A lone tryptophan, flanked by acidic residues in a loop, marks this binding site on a Megasphaera antitoxin of the HicB family, from a type II toxin-antitoxin system. The site also takes in several strands and a helical face.

Target sequence: MKVSYPAIFYEEKIGNYTVFFPDFQQVTCGDDLADAEFMAKDCLSLLITIEKEDRHKIPKPTPIEDLDMHCIDSEDWEYVRAFVKMIEIDI

The binder is a 116-residue nanobody, starting from: EVQLVESGGGLVQPGRSLTLSCAASGFTVSELMMGWYRQAPGKQRELVAAIFRRVEVYADSVKGRFTISRDNAKNSIYLQMNSLRPEDTALYYCAALDSRQREAYWGQGTQVTVSS

The two are predicted to dock like this:
Amino acid sequence: MKVSYPAIFYEEKIGNYTVFFPDFQQVTCGDDLADAEFMAKDCLSLLITIEKEDRHKIPKPTPIEDLDMHCIDSEDWEYVRAFVKMIEIDI
Amino acid sequence: EVQLVESGGGLVQPGRSLTLSCAASGFTVSELMMGWYRQAPGKQRELVAAIFRRVEVYADSVKGRFTISRDNAKNSIYLQMNSLRPEDTALYYCAALDSRQREAYWGQGTQVTVSS
């Protein structure tokens, strides 16, 4: 069974990424875009496993049009650009 | 062996402050997503705050009142809780998420009780 969630990718100055999952309020990272995509899939898999083990209802994916690209604030955090990718995994 | 040990919980009056601490061993706190979760009686465990690298995230219910921080020299994270309310009463857990190993590590929890 496949599930898909939006993730916001924030590219940082040195080419690494911070990845945020709004539906889970969780972050991961990667050394480049390809690594960040792998890390995002592994992170999403872990997040769903945690919800299942806690016997929680898994949150429904937020539609892309409802995402807040600026929901993560930090006074001294700067990123080059941000974009959304849908992260799909088999569960 | 990964271990997370929370401390700093207690009984406080509404409007007061507490600082929770989580000492980590078996990994470096800067390497994993670290966070604070809480679970009140009869409720699901929920994320309170998380920190990874330079990014901090907060639950809407605690924004502006709670601050997560990391001290790499002490291999620890903290939760500064200001303007505490009765609804903040919960067992607070430190957590570390290792996406590469697909592992979640949990502390034993520290009780925070805000009594009017």

Every complex here is a model, and every binding outcome is a prediction drawn from those models rather than a measurement. Residues are numbered sequentially along each chain, not by an antibody scheme.

At the outset, the binder's CDR2 loop lies against the target's strands and that tryptophan, W77, while CDR3 covers the helical face from target D35 to I50.

## Mutant 1: R54K + S99V

In CDR2, R54 rests against target W77 and makes a backbone hydrogen bond to S74. In CDR3, S99 touches target D42 and C43. Predicted binding is enhanced by the pair, which becomes the running best.

V99 keeps the serine's contacts and adds target M39, while K54 only grazes target S74. Binder R53 also gains a salt bridge to target D31. Valine probably suits the nonpolar M39 and C43 better than serine does, though neither mutation is tested alone.

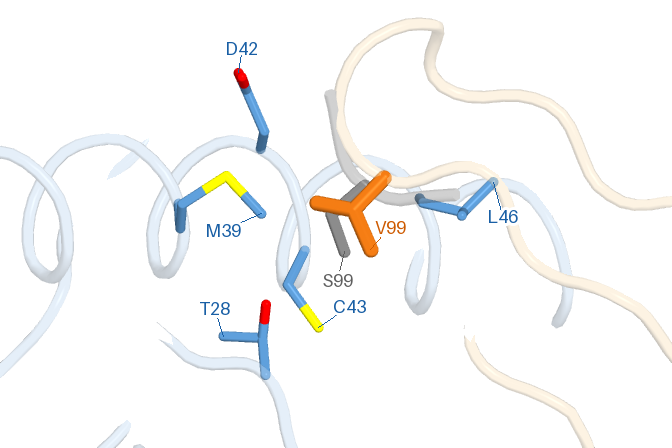
S99V near target M39, D42 and C43, with the old side chain gray, the new one orange and target residues blue. Dashes in these pictures mark polar contacts in a single prediction; the text counts only contacts that most of the models share.

## Mutant 2: Y58F + V99L

Y58 in CDR2 brushes target Q25, and V99 sits against target M39, D42 and C43. These mutations seem to hurt predicted binding badly.

The binder can no longer be placed with confidence. Leucine may be too long for the space valine fills, although the lost tyrosine hydroxyl could also matter.

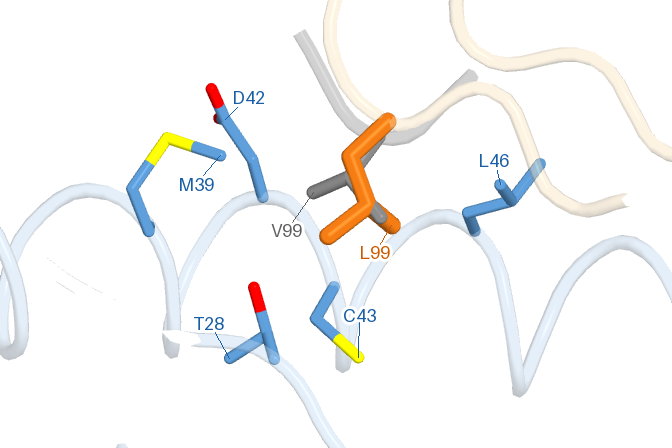
V99L beside target M39, D42 and C43.

## Mutant 3: V55A + R100S

V55 in CDR2 nestles among target T18, V27, I72 and W77. R100 in CDR3 forms a salt bridge with target D35 and leans on M39. The mutant is predicted to bind far less strongly than the running best.

No reliable complex emerges. Alanine would leave a mostly hydrophobic patch underfilled and serine would give up the charge pair, so either could be responsible.

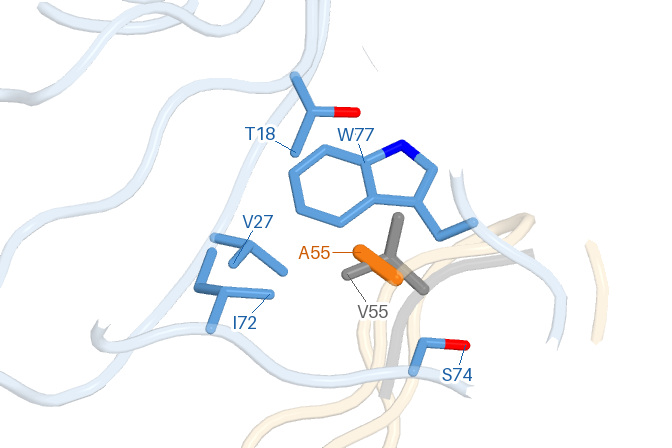
V55A among target T18, V27, I72 and W77.

## Mutant 4: V55T + D98M

This pair changes V55, in its patch beside target I72 and W77, and CDR3's D98, which skims target L46. The computed verdict is strongly destabilizing for binding.

The model is too uncertain to show new contacts. Threonine has nearly the shape of valine, so burying its hydroxyl is a plausible cost, but D98M may share the blame.

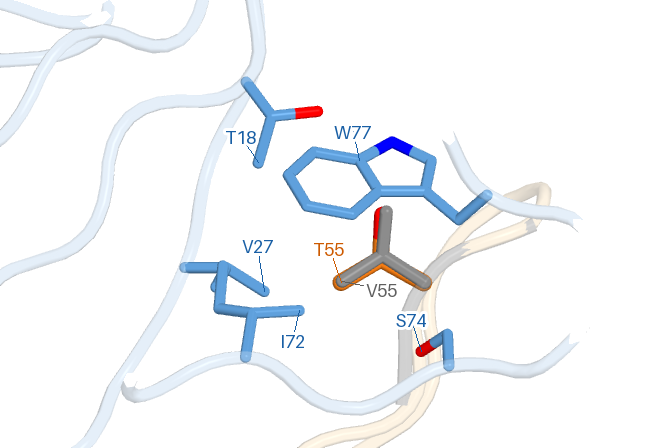
V55T laid onto the earlier design's pose, near target T18, V27, I72 and W77.

## Mutant 5: V99S + E103K

V99 contacts target M39, D42 and C43, while E103, further along CDR3, has only a glancing contact with target L46. With these mutations, the modelled association seems to deteriorate sharply.

The binder finds no dependable position. Restoring serine presumably sacrifices nonpolar contact, but the starting design docks with S99, so the charge reversal at 103 may contribute too.

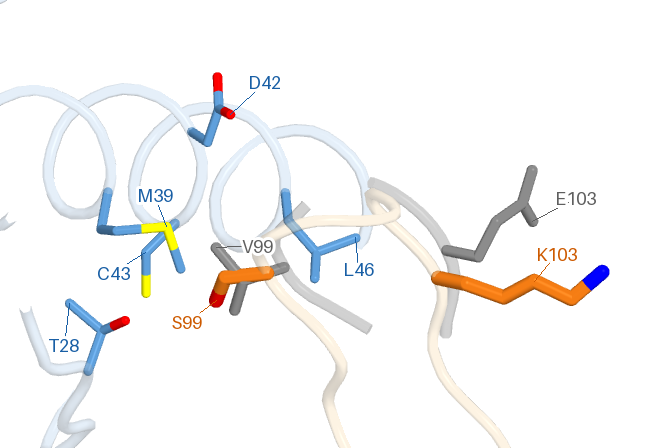
V99S + E103K with target M39, D42, C43 and L46.

## Mutant 6: V57F + R100Q

Here the changes fall on CDR2's V57, which touches target F20, V27 and I72, and on R100, the partner of target D35. Predicted binding is greatly diminished.

There is no trustworthy structure to inspect. Glutamine is long and polar but lacks the charge for a salt bridge, which is one likely cost. The phenylalanine's share is unknown.

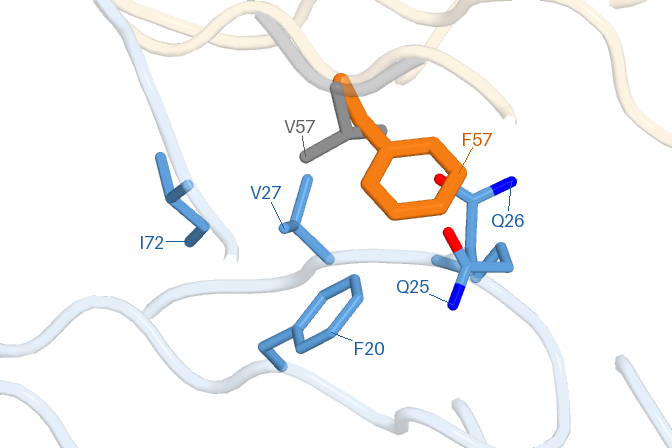
V57F laid onto the earlier design's pose, near target F20, V27 and I72.

## Mutant 7: L97V + A104F

In CDR3, L97 lies against target L46 and I50, and A104 also meets target I50. Shrinking one and enlarging the other seems to hurt predicted binding severely.

The binding geometry becomes uncertain. Valine may fall short of the helix, and phenylalanine may crowd a spot where alanine already reaches the target.

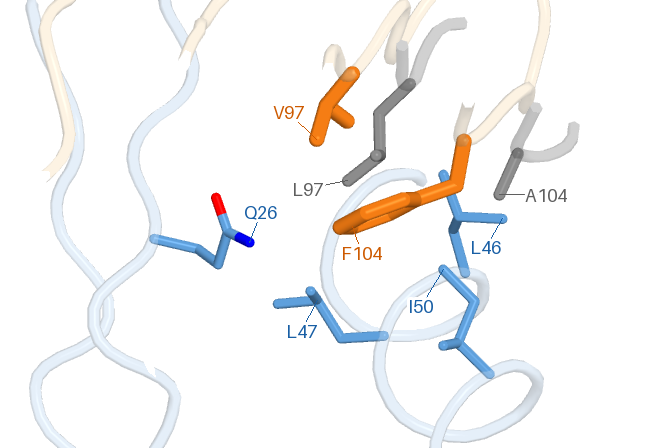
L97V + A104F facing target L46, L47 and I50.

## Mutant 8: L97K + V99W

Both residues face the helix, L97 at target L46 and I50, and V99 at target M39, D42 and C43. The mutant is expected to bind much more weakly than the running best.

It yields no convincing arrangement with the target. A charge on a hydrophobic surface and a large ring in a valine-sized space are both plausible causes.

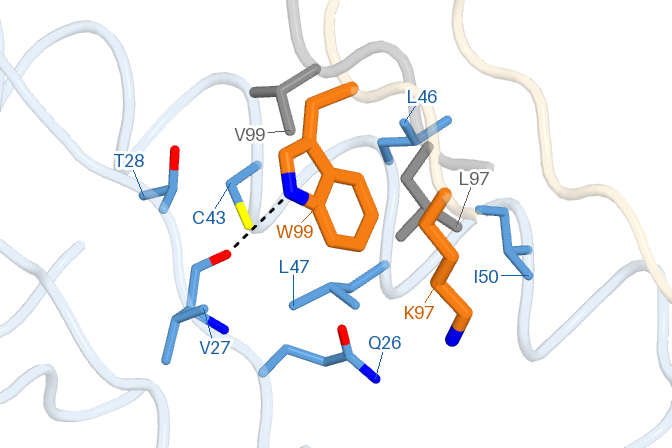
L97K + V99W near target T28, C43, L46 and I50.

## Mutant 9: M33Q + E56T

M33 in CDR1 lies along target Q26, V27 and T28. E56 in CDR2 makes only faint contact with target I72 and S74. The predicted verdict is stabilizing, and both mutations join the running best.

Q33 hydrogen bonds to target T28 and the backbone of V27. T56 bonds to target S74 through both backbone and side chain. Each seems to give polar target groups a suitable partner, and removing a negative charge near an acidic loop may help, but the credit cannot be divided.

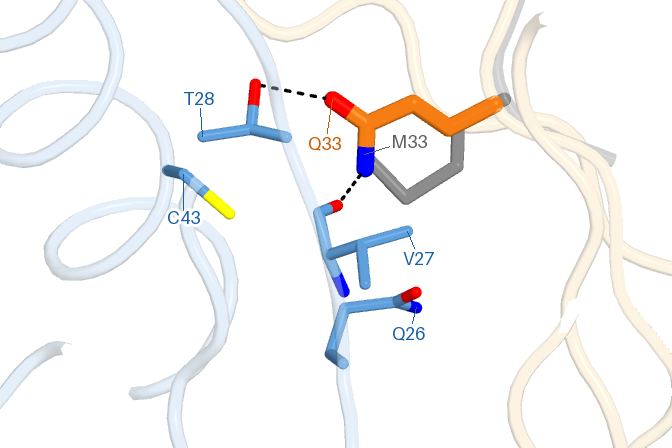
M33Q alongside target Q26, V27 and T28.

## Mutant 10: R53Q + R100F

R53 in CDR2 touches target C29 and pairs with D31, much as R100 touches target M39 and pairs with D35. With both replaced, the computed association seems to deteriorate greatly.

Q53 hardly reaches target C29, and F100 settles against target F38. Both salt bridges are gone, which suggests that an aromatic contact is poor compensation for lost charge pairing on this acidic stretch.

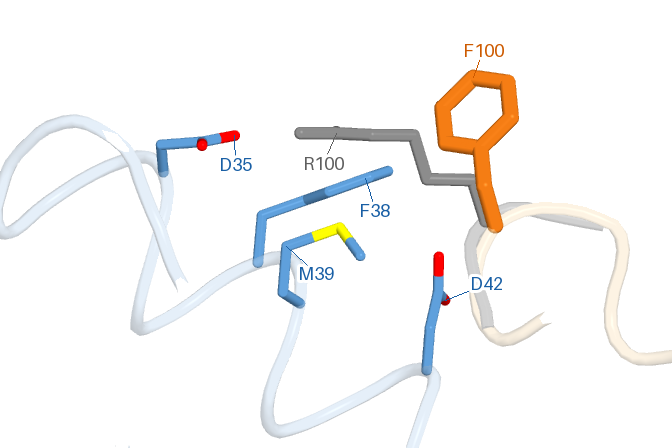
R100F near target D35, F38 and M39.

## Mutant 11: V57W + L97I

In the running best, V57 now touches just target F20, and L97 meets target L46 and I50. Predicted binding is diminished by this pair.

W57 spreads over target F20, Q25, Q26, V27 and I72 and hydrogen bonds to the Q25 backbone. I97, however, only skims target Q26 and L46, and binder Q33 and F52 lose touch with target T28. The tryptophan's wider footprint apparently fails to offset those losses.

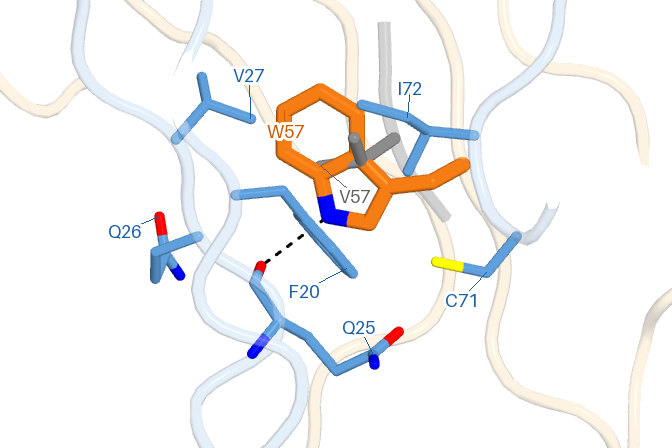
V57W with target F20, Q25, Q26, V27 and I72.

## Mutant 12: V55A + L97V

Two hydrophobic residues are shortened: V55, against target T18, I72 and W77, and L97, against target L46 and I50. This seems to do heavy damage to predicted binding.

The model cannot settle on a placement. Both mutations have fared poorly with other partners, consistent with a need for reach at these sites, though neither is isolated.

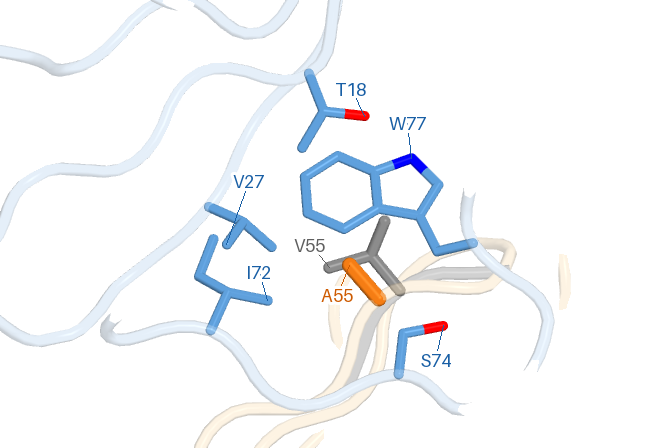
V55A beside target T18, I72 and W77.

## Mutant 13: Y58D + R100W

Y58 sits at the fringe of the site by target Q25, while R100 engages target D35 and M39. The mutant is predicted to bind far more weakly than the running best.

Its contacts cannot be read reliably. Tryptophan cannot replace the salt bridge, and an added aspartate may be unwelcome near an already acidic target.

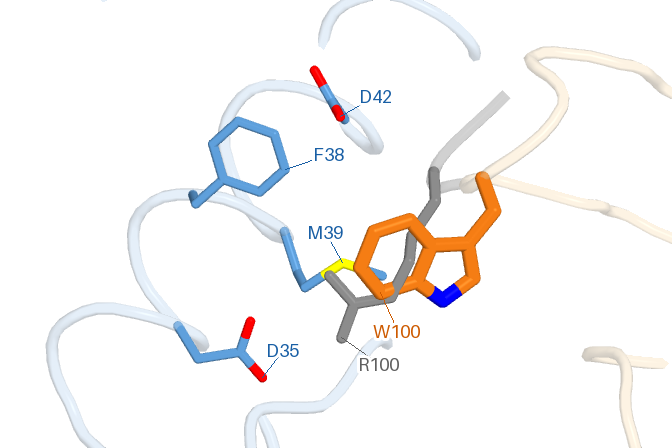
R100W near target D35, F38 and M39.

## Mutant 14: V57I + V99T

V57 rests on target F20, and V99 on target M39, D42 and C43. The computed verdict on these substitutions is destabilizing.

I57 adds contacts with target Q25 and V27, but T99 retains only target C43. The loss fits the idea that position 99 prefers a side chain that is nonpolar as well as compact, although I57 could contribute.

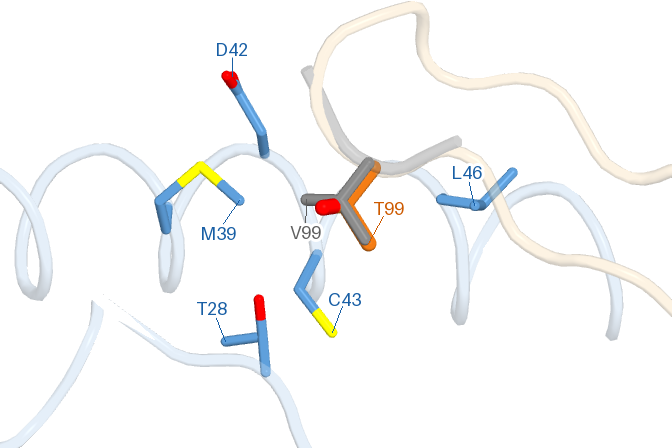
V99T beside target M39, D42 and C43.

## Mutant 15: R53S + R102K

R53 meets target C29 and D31. R102 in CDR3 lies against target D42 and S45, forming a salt bridge with the aspartate. With these mutations, the modelled association seems to weaken.

S53 has no lasting contact with the target, while K102 keeps the salt bridge but loses target S45. Framework W106 also leaves target I50. The missing charge pair at 53 and lysine's shorter reach are both likely costs.

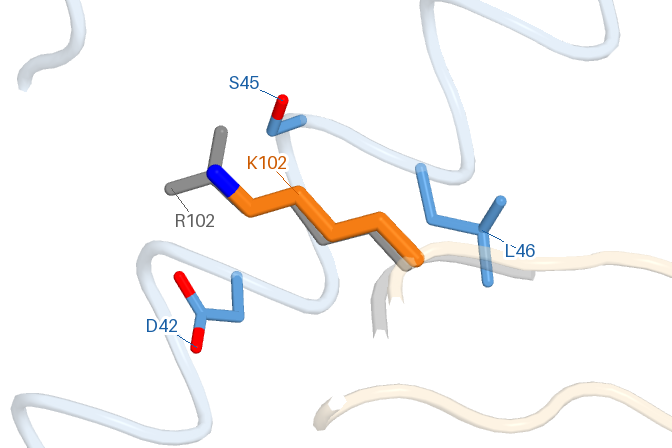
R102K with target D42, S45 and L46.

## Mutant 16: V55T + R100I

Here V55, beside target T18, I72 and W77, changes along with R100, beside target D35 and M39. Predicted binding is sharply diminished.

No well-defined complex results. Threonine brings polarity into a largely greasy patch, and isoleucine offers target D35 no charge, so either could explain the drop.

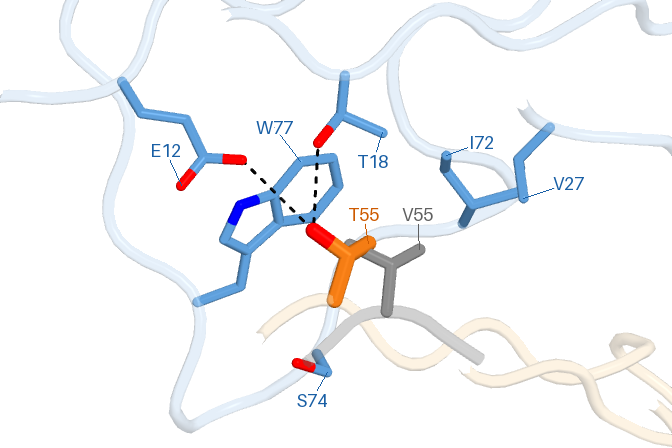
V55T among target T18, V27, I72 and W77.

## Mutant 17: R53D + V57H

R53 pairs with target D31 and touches C29, and V57 contacts target F20. The combination seems to hurt predicted binding.

H57 keeps target F20 and adds a hydrogen bond to Q25, but D53 makes no consistent contact, and binder L97 loses target I50. Placing an aspartate near target D31 probably turns attraction into repulsion.

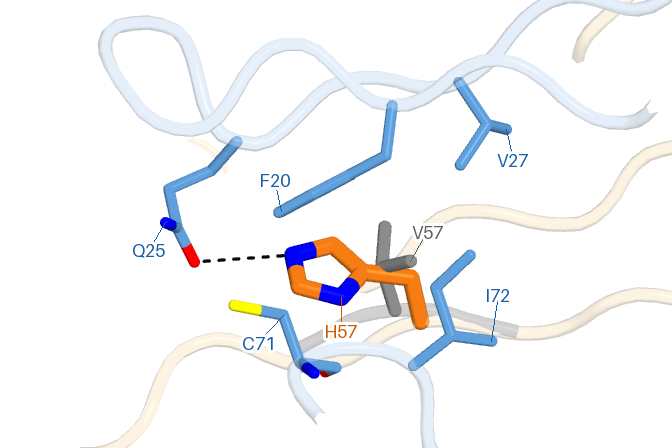
V57H near target F20, Q25 and V27.

## Mutant 18: F52W + T56R

F52 in CDR2 covers target T28 and C29, and T56 hydrogen bonds to target S74. The mutant is expected to bind less strongly than the running best.

W52 adds target V27, and R56 trades the S74 bonds for a salt bridge to target D76, with binder K54 picking up a backbone bond to S74. A long, flexible charge pair may be worth less than threonine's close hydrogen bonding, or the larger ring may fit less comfortably.

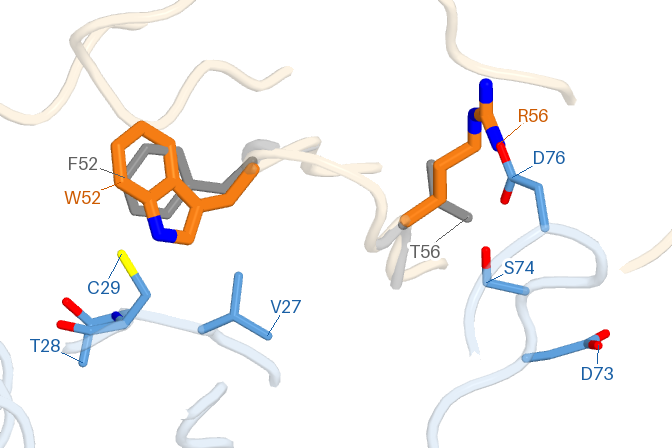
F52W + T56R with target V27, T28, C29, S74 and D76.

## Mutant 19: F52L + D98Y

F52 lies over target T28 and C29, while D98 only brushes target L46. The predicted verdict is stabilizing, and this becomes the running best.

L52 spans target V27, T28 and C29, whereas Y98 remains marginal. Binder Q33 shifts its hydrogen bond from target T28 to Q26, and R102 gains one to target S45. Leucine may fit the strand more easily than a ring, but W52 reaches the same residues, so those contacts alone do not explain the gain. D98Y may contribute too.

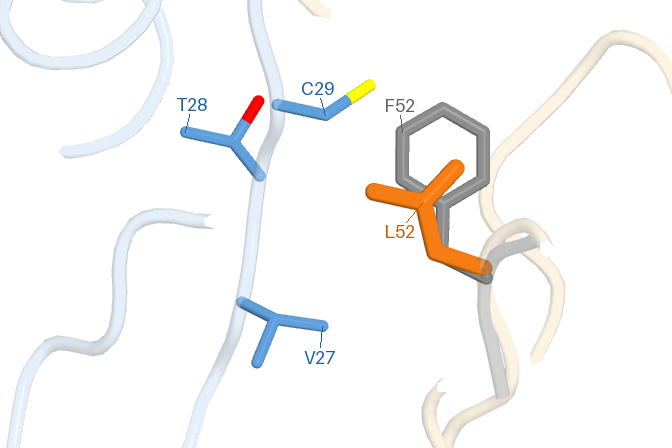
F52L against target V27, T28 and C29.

## What this target wants

Mutant 19 is the overall best. It carries M33Q + F52L + R54K + E56T + D98Y + S99V and is predicted to bind far better than the starting design, with a confidently modelled interface.

Its sequence is: EVQLVESGGGLVQPGRSLTLSCAASGFTVSELQMGWYRQAPGKQRELVAAILRKVTVYADSVKGRFTISRDNAKNSIYLQMNSLRPEDTALYYCAALYVRQREAYWGQGTQVTVSS

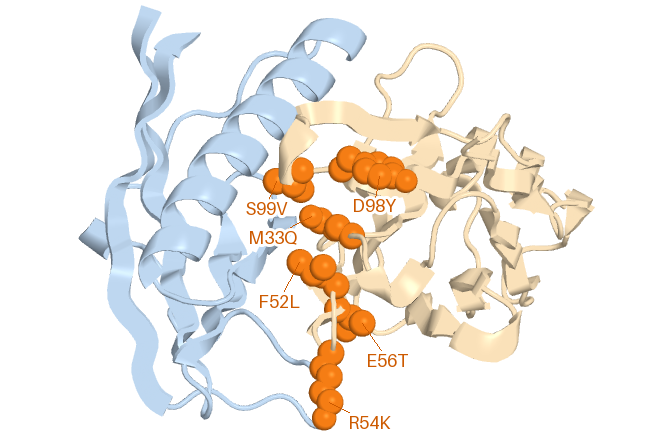
The whole final complex, with the target pale blue, the binder pale orange and side chains that differ from the start as orange spheres.

The predictions favor aliphatic side chains of well-matched size: V55 against target T18, I72 and W77, V99 against target M39, D42 and C43, L97 against target L46, and L52 along target V27 to C29. Valine appears sufficient at 57, beside target F20, where larger residues can add contacts without producing a better design.

Around these, they favor arginines at 53, 100 and 102, paired with target D31, D35 and D42 respectively. Neutral hydrogen bonding suits the other polar spots, with Q33 at target Q26 and the V27 backbone, and T56 at target S74. The unmutated framework contributes as well: Y37 meets target Q26, Q44 meets R55 and H56, R45 meets D54, and W106 meets I50.

Because the mutations come in pairs, rules for single positions remain inferences. Still, the predictions argue against removing those arginines, making 55 smaller or polar, replacing the leucine at 97, or putting anything polar or bulkier than valine at 99.